The antibody Fv discussed here covers a patch of Thor profilin, from a Thorarchaeota archaeon, made of the N-terminal helix and the strands and loops beside it. Aromatic side chains on this surface lie among asparagines and glutamines.

Target sequence: MSDPVMDAYTQAYNSSGNMVQAFGVISESGQVLWQSNNWDLTADASTLMSAVKSRASSVIQNQVKYSTMRSTPESLVARNVQGSGILILTKIDTTSDRWVVAWADAQAQPDGVYVDVDRAAKTLRGKI

Starting Fv: VH: EVTLKESGPALVKPTQTLTLTCTFSGFPLSTSMVAIGWIRQPPGKALEWLANIDSTDKKSYNPSLKNRLTISKDTSKNQVVLTMTNMDPVDTATYYCARVGPLAIGVWGQGTMVTVSS VL: DIQMTQSPSSLSASVGDRVTITCLASEDIEQLLAWYQQKPGKAPKLLIYAASYLQSGVPSRFSGSGSGTDYTLTISSLQPEDFATYYCQQYLVLPLTFGGGTKVEIK

Predicted starting complex, target first:
Amino acid sequence: MSDPVMDAYTQAYNSSGNMVQAFGVISESGQVLWQSNNWDLTADASTLMSAVKSRASSVIQNQVKYSTMRSTPESLVARNVQGSGILILTKIDTTSDRWVVAWADAQAQPDGVYVDVDRAAKTLRGKI
Amino acid sequence: EVTLKESGPALVKPTQTLTLTCTFSGFPLSTSMVAIGWIRQPPGKALEWLANIDSTDKKSYNPSLKNRLTISKDTSKNQVVLTMTNMDPVDTATYYCARVGPLAIGVWGQGTMVTVSS
Amino acid sequence: DIQMTQSPSSLSASVGDRVTITCLASEDIEQLLAWYQQKPGKAPKLLIYAASYLQSGVPSRFSGSGSGTDYTLTISSLQPEDFATYYCQQYLVLPLTFGGGTKVEIK
């Protein structure tokens, strides 16, 4: 029996050519609902959701600063200027308070990896 | 291109401490979501995982060997070091370092053969 | 610890044959399984992860399947470069553990 969030993570990892390297699901209230074994989001989930809601120009996760490249009410894409990676948030469903958060290797193309993450997030509709 | 290369002695006497260095390039460990791991393979036998270290300095060891293993990193030199104490002839193996991704071991070094004998 | 048992330990096959290798886990590993190919004197090379996902650059004649405790690697049409030893590996829990290997030899 498969875990649908693990399946979504694996899909994003594969379609991005292994560029999506960490994955999580958080609520708008800042609760971590799922996180990959290599990424502890518990200290940062509230800050990440605040950054999305405020359309923040930057966000800190695990003491790494990311500058926002794009922000909408349903998404945020940010890149660390020192080359440590790309932070991606996307809303799973307009009727849900649940978001996918992902991290991608700095060598990824931000628009391309956002599409990979968003496509994976949409597979979670009706399953979580 | 991601590469990893093992270095250390080819011959070690019983009871001595083995120190192996993994030098890697093509990615920064300090800011990544991957780990560097060590795996060994005795001649003609299966692979055995030894230890991992990640960017946050989280270390994991094979429980059967944890009293003998120490893993550390120097991110400024792109190096990871494995120390294994009290070597015995049964520890004769090829030792690999590898980049351990979240879903599999994606890139392996070429390996270094370590023989333990008098 | 999760034990991984591969079968067969060796097999002989001809170019063009369909080859099937099985891997049995001692407990449910939730499809968190990888397959590696190793040629003599070389490091292992990742073929498949998450039981069925093909690593980039690996030929499509390789496929993986399975769930629970039972997993299979299939080579649909064996090529000369596929004569090697194959290993499965679980990554659900530490310690990471490997199968004993399956040597695929030319008939």

All structures and binding outcomes here are computed predictions, not measurements. HC and LC mark the antibody's heavy and light chains, each numbered sequentially, and unmarked residues belong to the target. Each design is built on and compared with the baseline, the best design so far.

## Design 1: HC 31 and LC 92

HC Thr31, which rests against Ser84, goes to Ser, and LC Leu92, without a stable contact, to Gln. The pair is predicted to be neutral and is not kept. The serine lies against Trp103, and HC Arg99 gains a salt bridge to Asp105, perhaps offset by HC Met33 leaving Gln21.

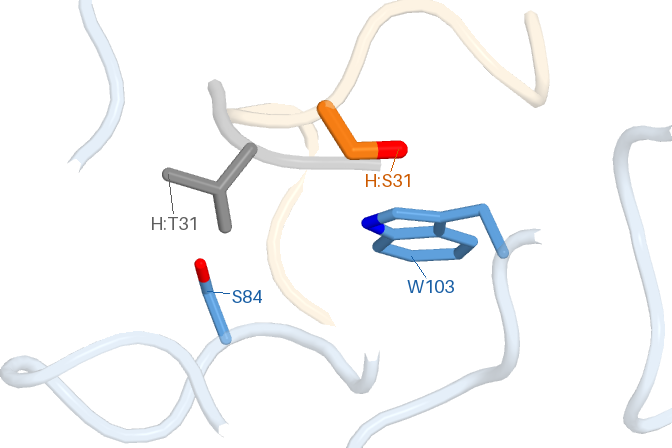
HC Thr31 to Ser near Ser84 and Trp103, with the old side chain gray, the new one orange and target residues blue. Dashes in these pictures mark polar contacts in a single prediction; only those that persist from model to model count as bonds in the text.

## Design 2: HC 34 and LC 53

The replacements are HC Val34 to Phe, where valine grazes Gln21, and LC Tyr53 to Gln, where the ring covers Thr10 and Asn14. Predicted affinity is much lower. No reliable pose emerges, so lost helix packing and crowding in CDR-H1 are only possibilities.

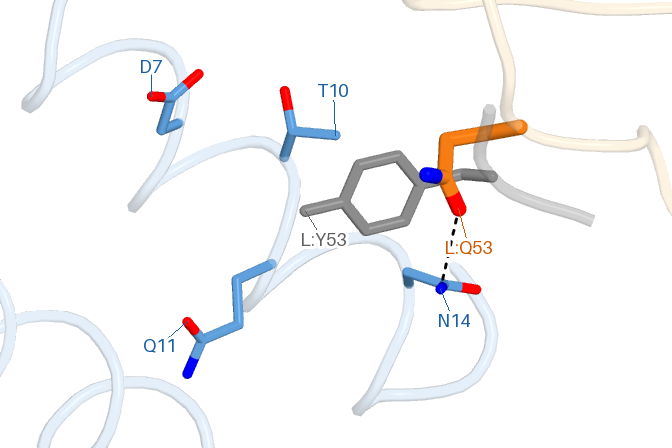
LC Tyr53 to Gln, with Asp7, Thr10, Gln11 and Asn14.

## Design 3: HC 31, HC 33 and LC 92

HC Thr31 to Ser and LC Leu92 to Gln return with HC Met33 to Phe. The methionine sits among Gln21, Ala22, Trp39 and Trp103, its backbone hydrogen-bonded to Asn38. The set is predicted to diminish binding. The ring touches all five residues but lacks that bond, and HC Pro102 loses Tyr9. Comparison with design 1 implicates the phenylalanine in this background.

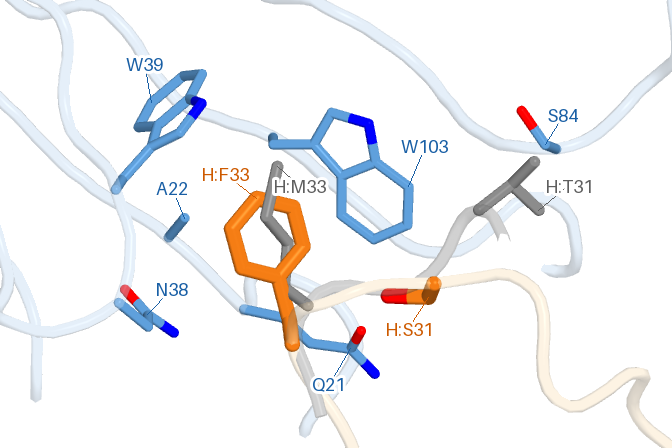
HC Met33 to Phe and HC Thr31 to Ser, with Gln21, Trp39, Ser84 and Trp103.

## Design 4: HC 33, HC 104 and LC 91

HC Met33 to Phe, in the same tryptophan-lined pocket, now accompanies HC Ala104 to Lys and LC Tyr91 to Asn, both at positions without stable contacts. Predicted affinity is higher, and this becomes the baseline.

The phenylalanine occupies the pocket, the lysine lies along Tyr13 and hydrogen-bonds to Asn18, and the LC Asn91 backbone bonds to Asn37. Lysine plausibly suits its site by offering a hydrocarbon stem to the ring and an amine to the amide. Given design 3, the two CDR3 replacements probably drive the gain, though neither is isolated.

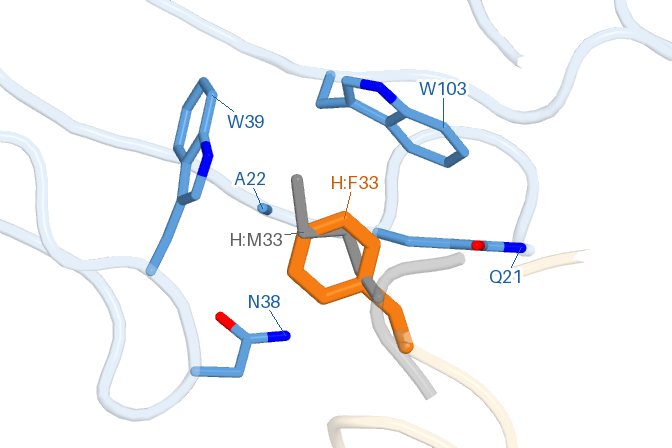
HC Met33 to Phe among Gln21, Ala22, Asn38, Trp39 and Trp103.

## Design 5: HC 33, LC 31 and LC 49

The pocket residue HC Phe33 goes to Arg, LC Gln31 to Asn and LC Tyr49 to Met. The glutamine touches Ser2 and Met6 and hydrogen-bonds to Asp7 and the Asp3 backbone, while the tyrosine covers Thr10 and Tyr13 and bonds to Asn14. The combination is predicted to be strongly deleterious. Arginine retains the pocket contacts, but both LC positions lose their hydrogen bonds, a likely part of the cost.

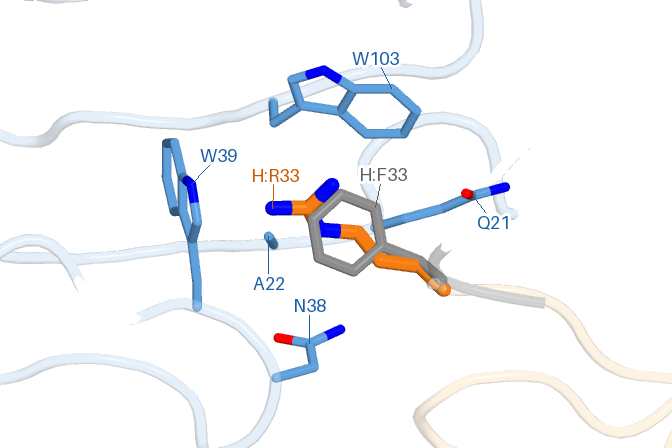
HC Phe33 to Arg among Gln21, Asn38, Trp39 and Trp103.

## Design 6: HC 28 and HC 34

HC Pro28, which brushes Gln107, goes to Val, and HC Val34, at the edge of Gln21, to Ser. Predicted affinity is far lower. Local contacts change too little to explain this, although LC Gln31 loses Asp3 and Met6, and LC Glu30 nears the like-charged Asp3. The original residues may support the shape of CDR-H1.

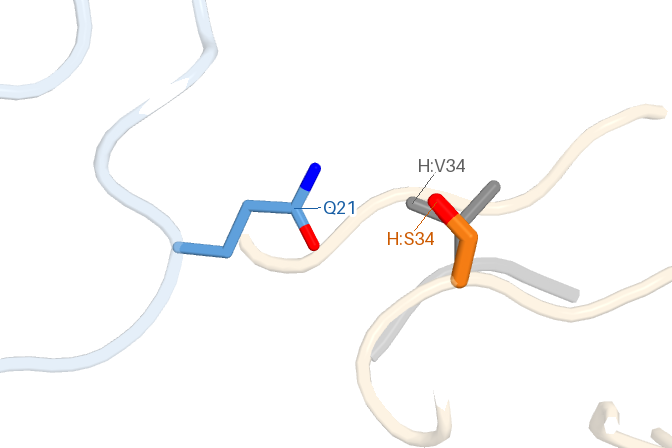
HC Val34 to Ser beside Gln21.

## Design 7: HC 54 and HC 100

HC Asp54 to Asn and HC Val100 to Ile alter residues with no lasting target contact. Predicted affinity is essentially unchanged, and the baseline stays. Neither conservative replacement engages the target.

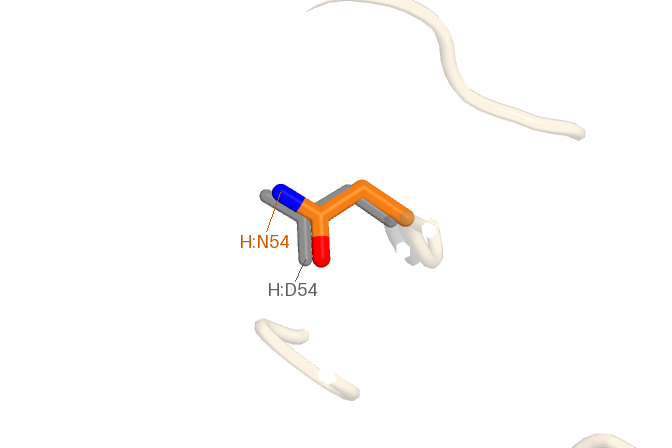
HC Asp54 to Asn, with no target residue near enough to draw.

## Design 8: HC 33 and LC 31

HC Phe33 to Arg in the pocket is paired with LC Gln31 to Lys at the target's N-terminus. Together they are predicted to diminish binding. Arginine bonds to the Asn38 backbone, and lysine trades glutamine's varied contacts for a salt bridge to Asp7. Hydrogen bonds from HC Thr31 to Gln21 and LC Asn91 to Asn37 disappear, which may outweigh these gains.

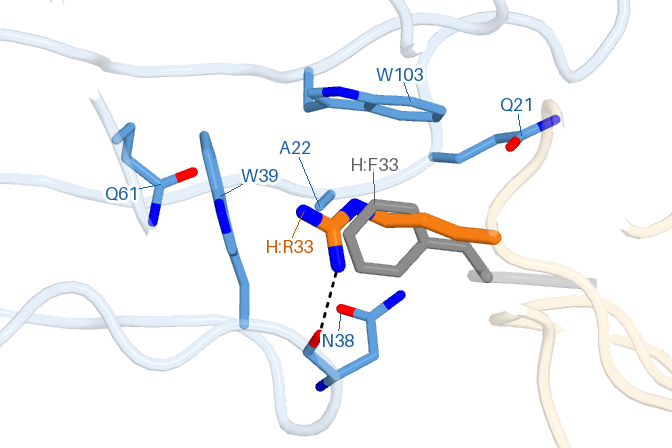
HC Phe33 to Arg, with Gln21, Asn38, Trp39, Gln61 and Trp103.

## Design 9: HC 34 and LC 31

HC Val34, skimming Gln21, goes to Thr, and LC Gln31, bonded to Asp3 and Asp7, to Arg. Predicted affinity is lower. Arginine bridges both aspartates but leaves Ser2 and Met6, and LC Asn91 again loses Asn37. Exposed salt bridges often yield little, and a polar residue at HC 34 may also be costly.

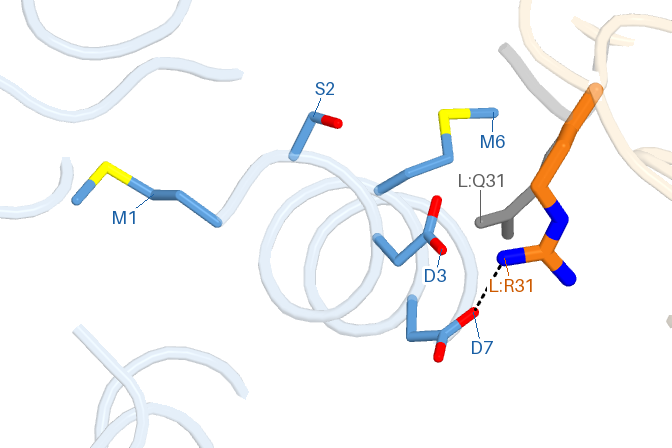
LC Gln31 to Arg near Ser2, Asp3, Met6 and Asp7.

## Design 10: LC 31 and LC 53

LC Gln31 to His alters the same N-terminal contact, while LC Tyr53 to Arg replaces a ring that meets Thr10 and bonds to the Asp7 backbone. The pair is predicted to be deleterious. Arginine keeps those contacts and adds Gln11, but histidine rests on Asp3 and Met6 without hydrogen bonds. Losing those bonds or the tyrosine ring could be responsible.

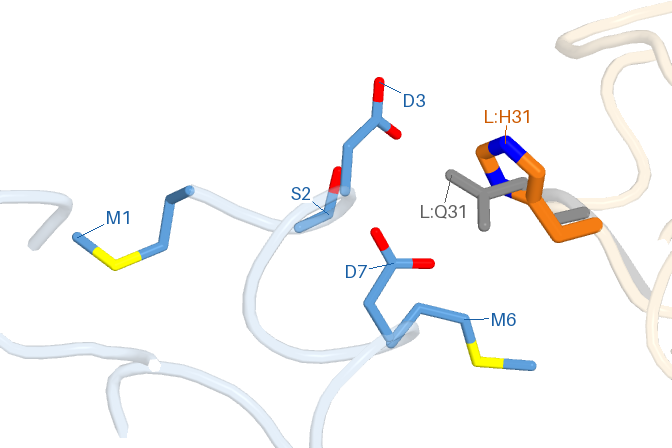
LC Gln31 to His near Ser2, Asp3, Met6 and Asp7.

## Design 11: HC 33, HC 102 and HC 103

HC Phe33 goes to Ser, HC Pro102 to Ser and HC Leu103 to Asn. The first fills the pocket, and the other two together cover Tyr9, Thr10, Tyr13 and Gln21. This is predicted to diminish binding greatly. The Fv cannot be placed with confidence, probably because small polar groups cannot replace the hydrophobic center of the interface.

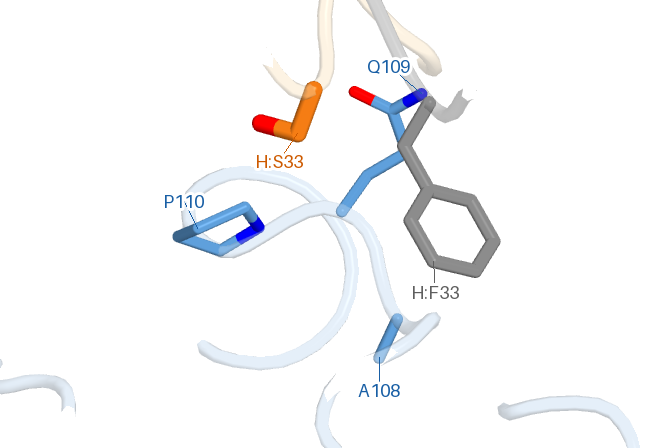
HC Phe33 to Ser, with the old binder overlaid on the new pose near Ala108, Gln109 and Pro110.

## Design 12: HC 33, LC 31 and LC 50

HC Phe33 in the pocket, LC Gln31 at the target's N-terminus and LC Ala50 against Thr10 all go to Tyr. Predicted affinity is much lower. HC Tyr33 bonds to Trp39 and LC Tyr50 to Asp7, but LC Tyr31 retains only Ser2, and HC Thr31 and HC Pro102 leave Gln21. The added bulk may shift the Fv.

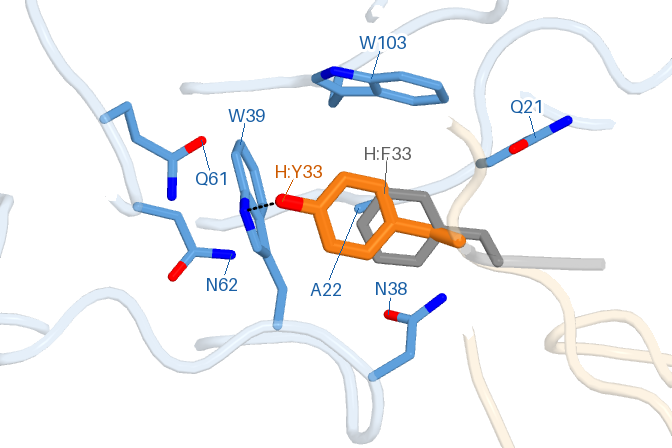
HC Phe33 to Tyr, with Gln21, Asn38, Trp39 and Trp103.

## Design 13: HC 32 and LC 92

HC Ser32, without a stable contact, goes to Ile, and LC Leu92, whose backbone now bonds to Asn37, to Gln. The pair is predicted to boost binding and is carried forward. Isoleucine grazes Trp103 as HC Thr31 leaves it, and the Asn37 bond persists. These small shifts do not clearly explain the gain.

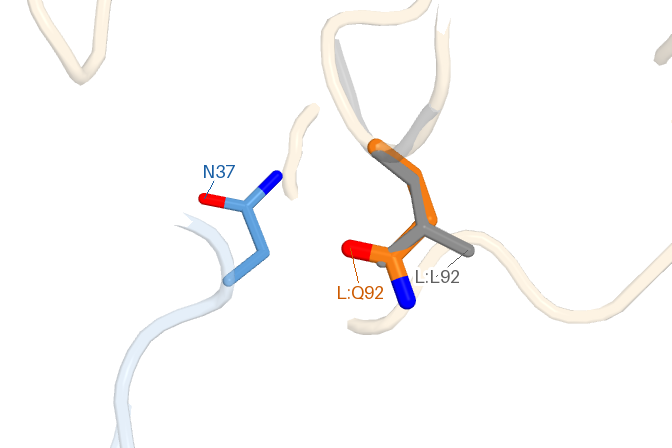
LC Leu92 to Gln beside Asn37.

## Design 14: HC 28, HC 31 and HC 101

The replacements are HC Pro28 to Arg, HC Thr31 to Ser and HC Gly101 to Glu. Of the old residues, only threonine engages the target, bonding to Gln21. The set is predicted to be beneficial and becomes the baseline. Serine keeps that bond and adds Trp103, glutamate hydrogen-bonds to Tyr13, and arginine finds no partner. Either new contact could account for the gain.

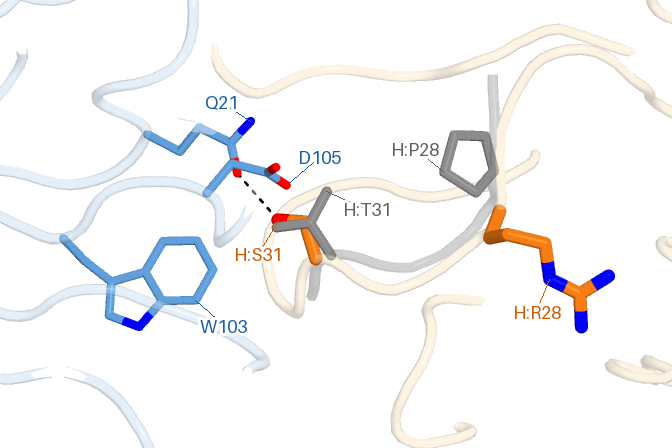
HC Thr31 to Ser and HC Pro28 to Arg, with Gln21, Trp103 and Asp105.

## Design 15: HC 32 and HC 33

HC Ile32, now settled against Trp103, reverts to Ser, and the pocket's HC Phe33 goes to Arg. The predicted effect is neutral, and neither is kept. Arginine preserves most pocket contacts and bonds to the Asn38 backbone, perhaps compensating for looser CDR-H1 packing against Trp103.

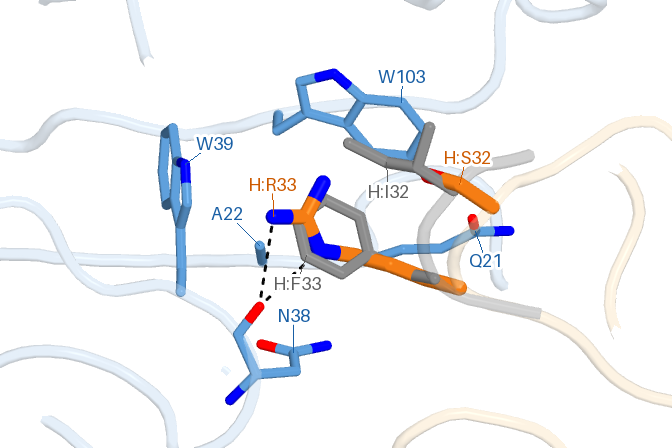
HC Phe33 to Arg and HC Ile32 to Ser, with Gln21, Asn38, Trp39 and Trp103.

## Design 16: HC 101, LC 31 and LC 55

HC Glu101, bonded to Tyr13, goes to Leu; LC Gln31, now touching only Ser2, to Lys; and LC Gln55, without a stable contact, to Glu. Predicted affinity is about the same, so the baseline stands. The Tyr13 bond is lost while lysine pairs with Asp7, so the two may cancel, or both may matter little.

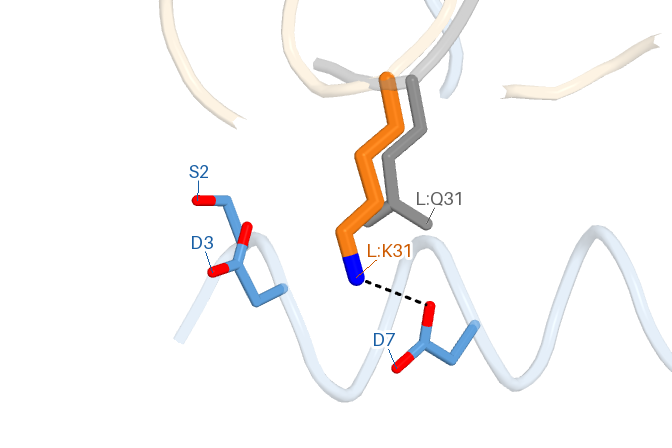
LC Gln31 to Lys near Ser2, Asp3 and Asp7.

## What the predictions favor

Design 14, which carries the replacements of designs 4 and 13, is best overall, with much higher predicted affinity than the start and a confidently modelled interface.

Final Fv: VH: EVTLKESGPALVKPTQTLTLTCTFSGFRLSSIFVAIGWIRQPPGKALEWLANIDSTDKKSYNPSLKNRLTISKDTSKNQVVLTMTNMDPVDTATYYCARVEPLKIGVWGQGTMVTVSS VL: DIQMTQSPSSLSASVGDRVTITCLASEDIEQLLAWYQQKPGKAPKLLIYAASYLQSGVPSRFSGSGSGTDYTLTISSLQPEDFATYYCQQNQVLPLTFGGGTKVEIK

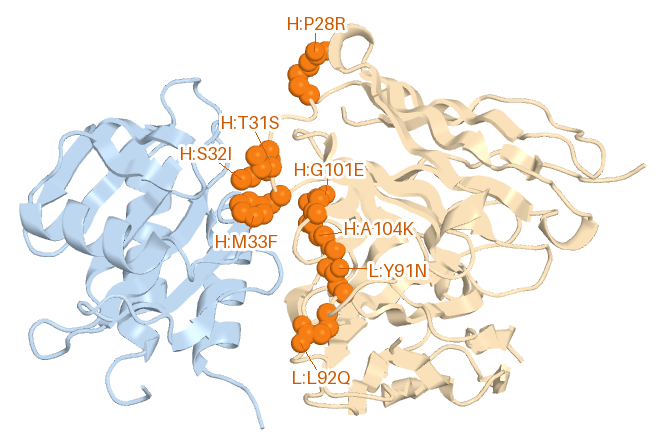
The final complex, with the target pale blue, the binder pale orange and side chains that differ from the start as orange spheres.

The predictions favor a large side chain at HC 33 against Trp39 and Trp103, with nonpolar HC Pro102 and HC Leu103 around Tyr13. The best design has Phe at HC 33, though Met and Arg serve in some backgrounds. Around this center, the favored design uses hydrogen bonds: HC Ser31 to Gln21, HC Glu101 to Tyr13, HC Lys104 to Asn18, and the backbone at LC 91 and LC 92 to Asn37. Aromatic LC Tyr49 and LC Tyr53 and small LC Ala50 cover the helix.

The predictions disfavor small polar residues across the center, several bulkier rings at once, and replacing HC Val34, although each of these was tried only as a combination of replacements. No design that replaces LC Gln31 improves on its baseline, even with new salt bridges to the acidic N-terminus.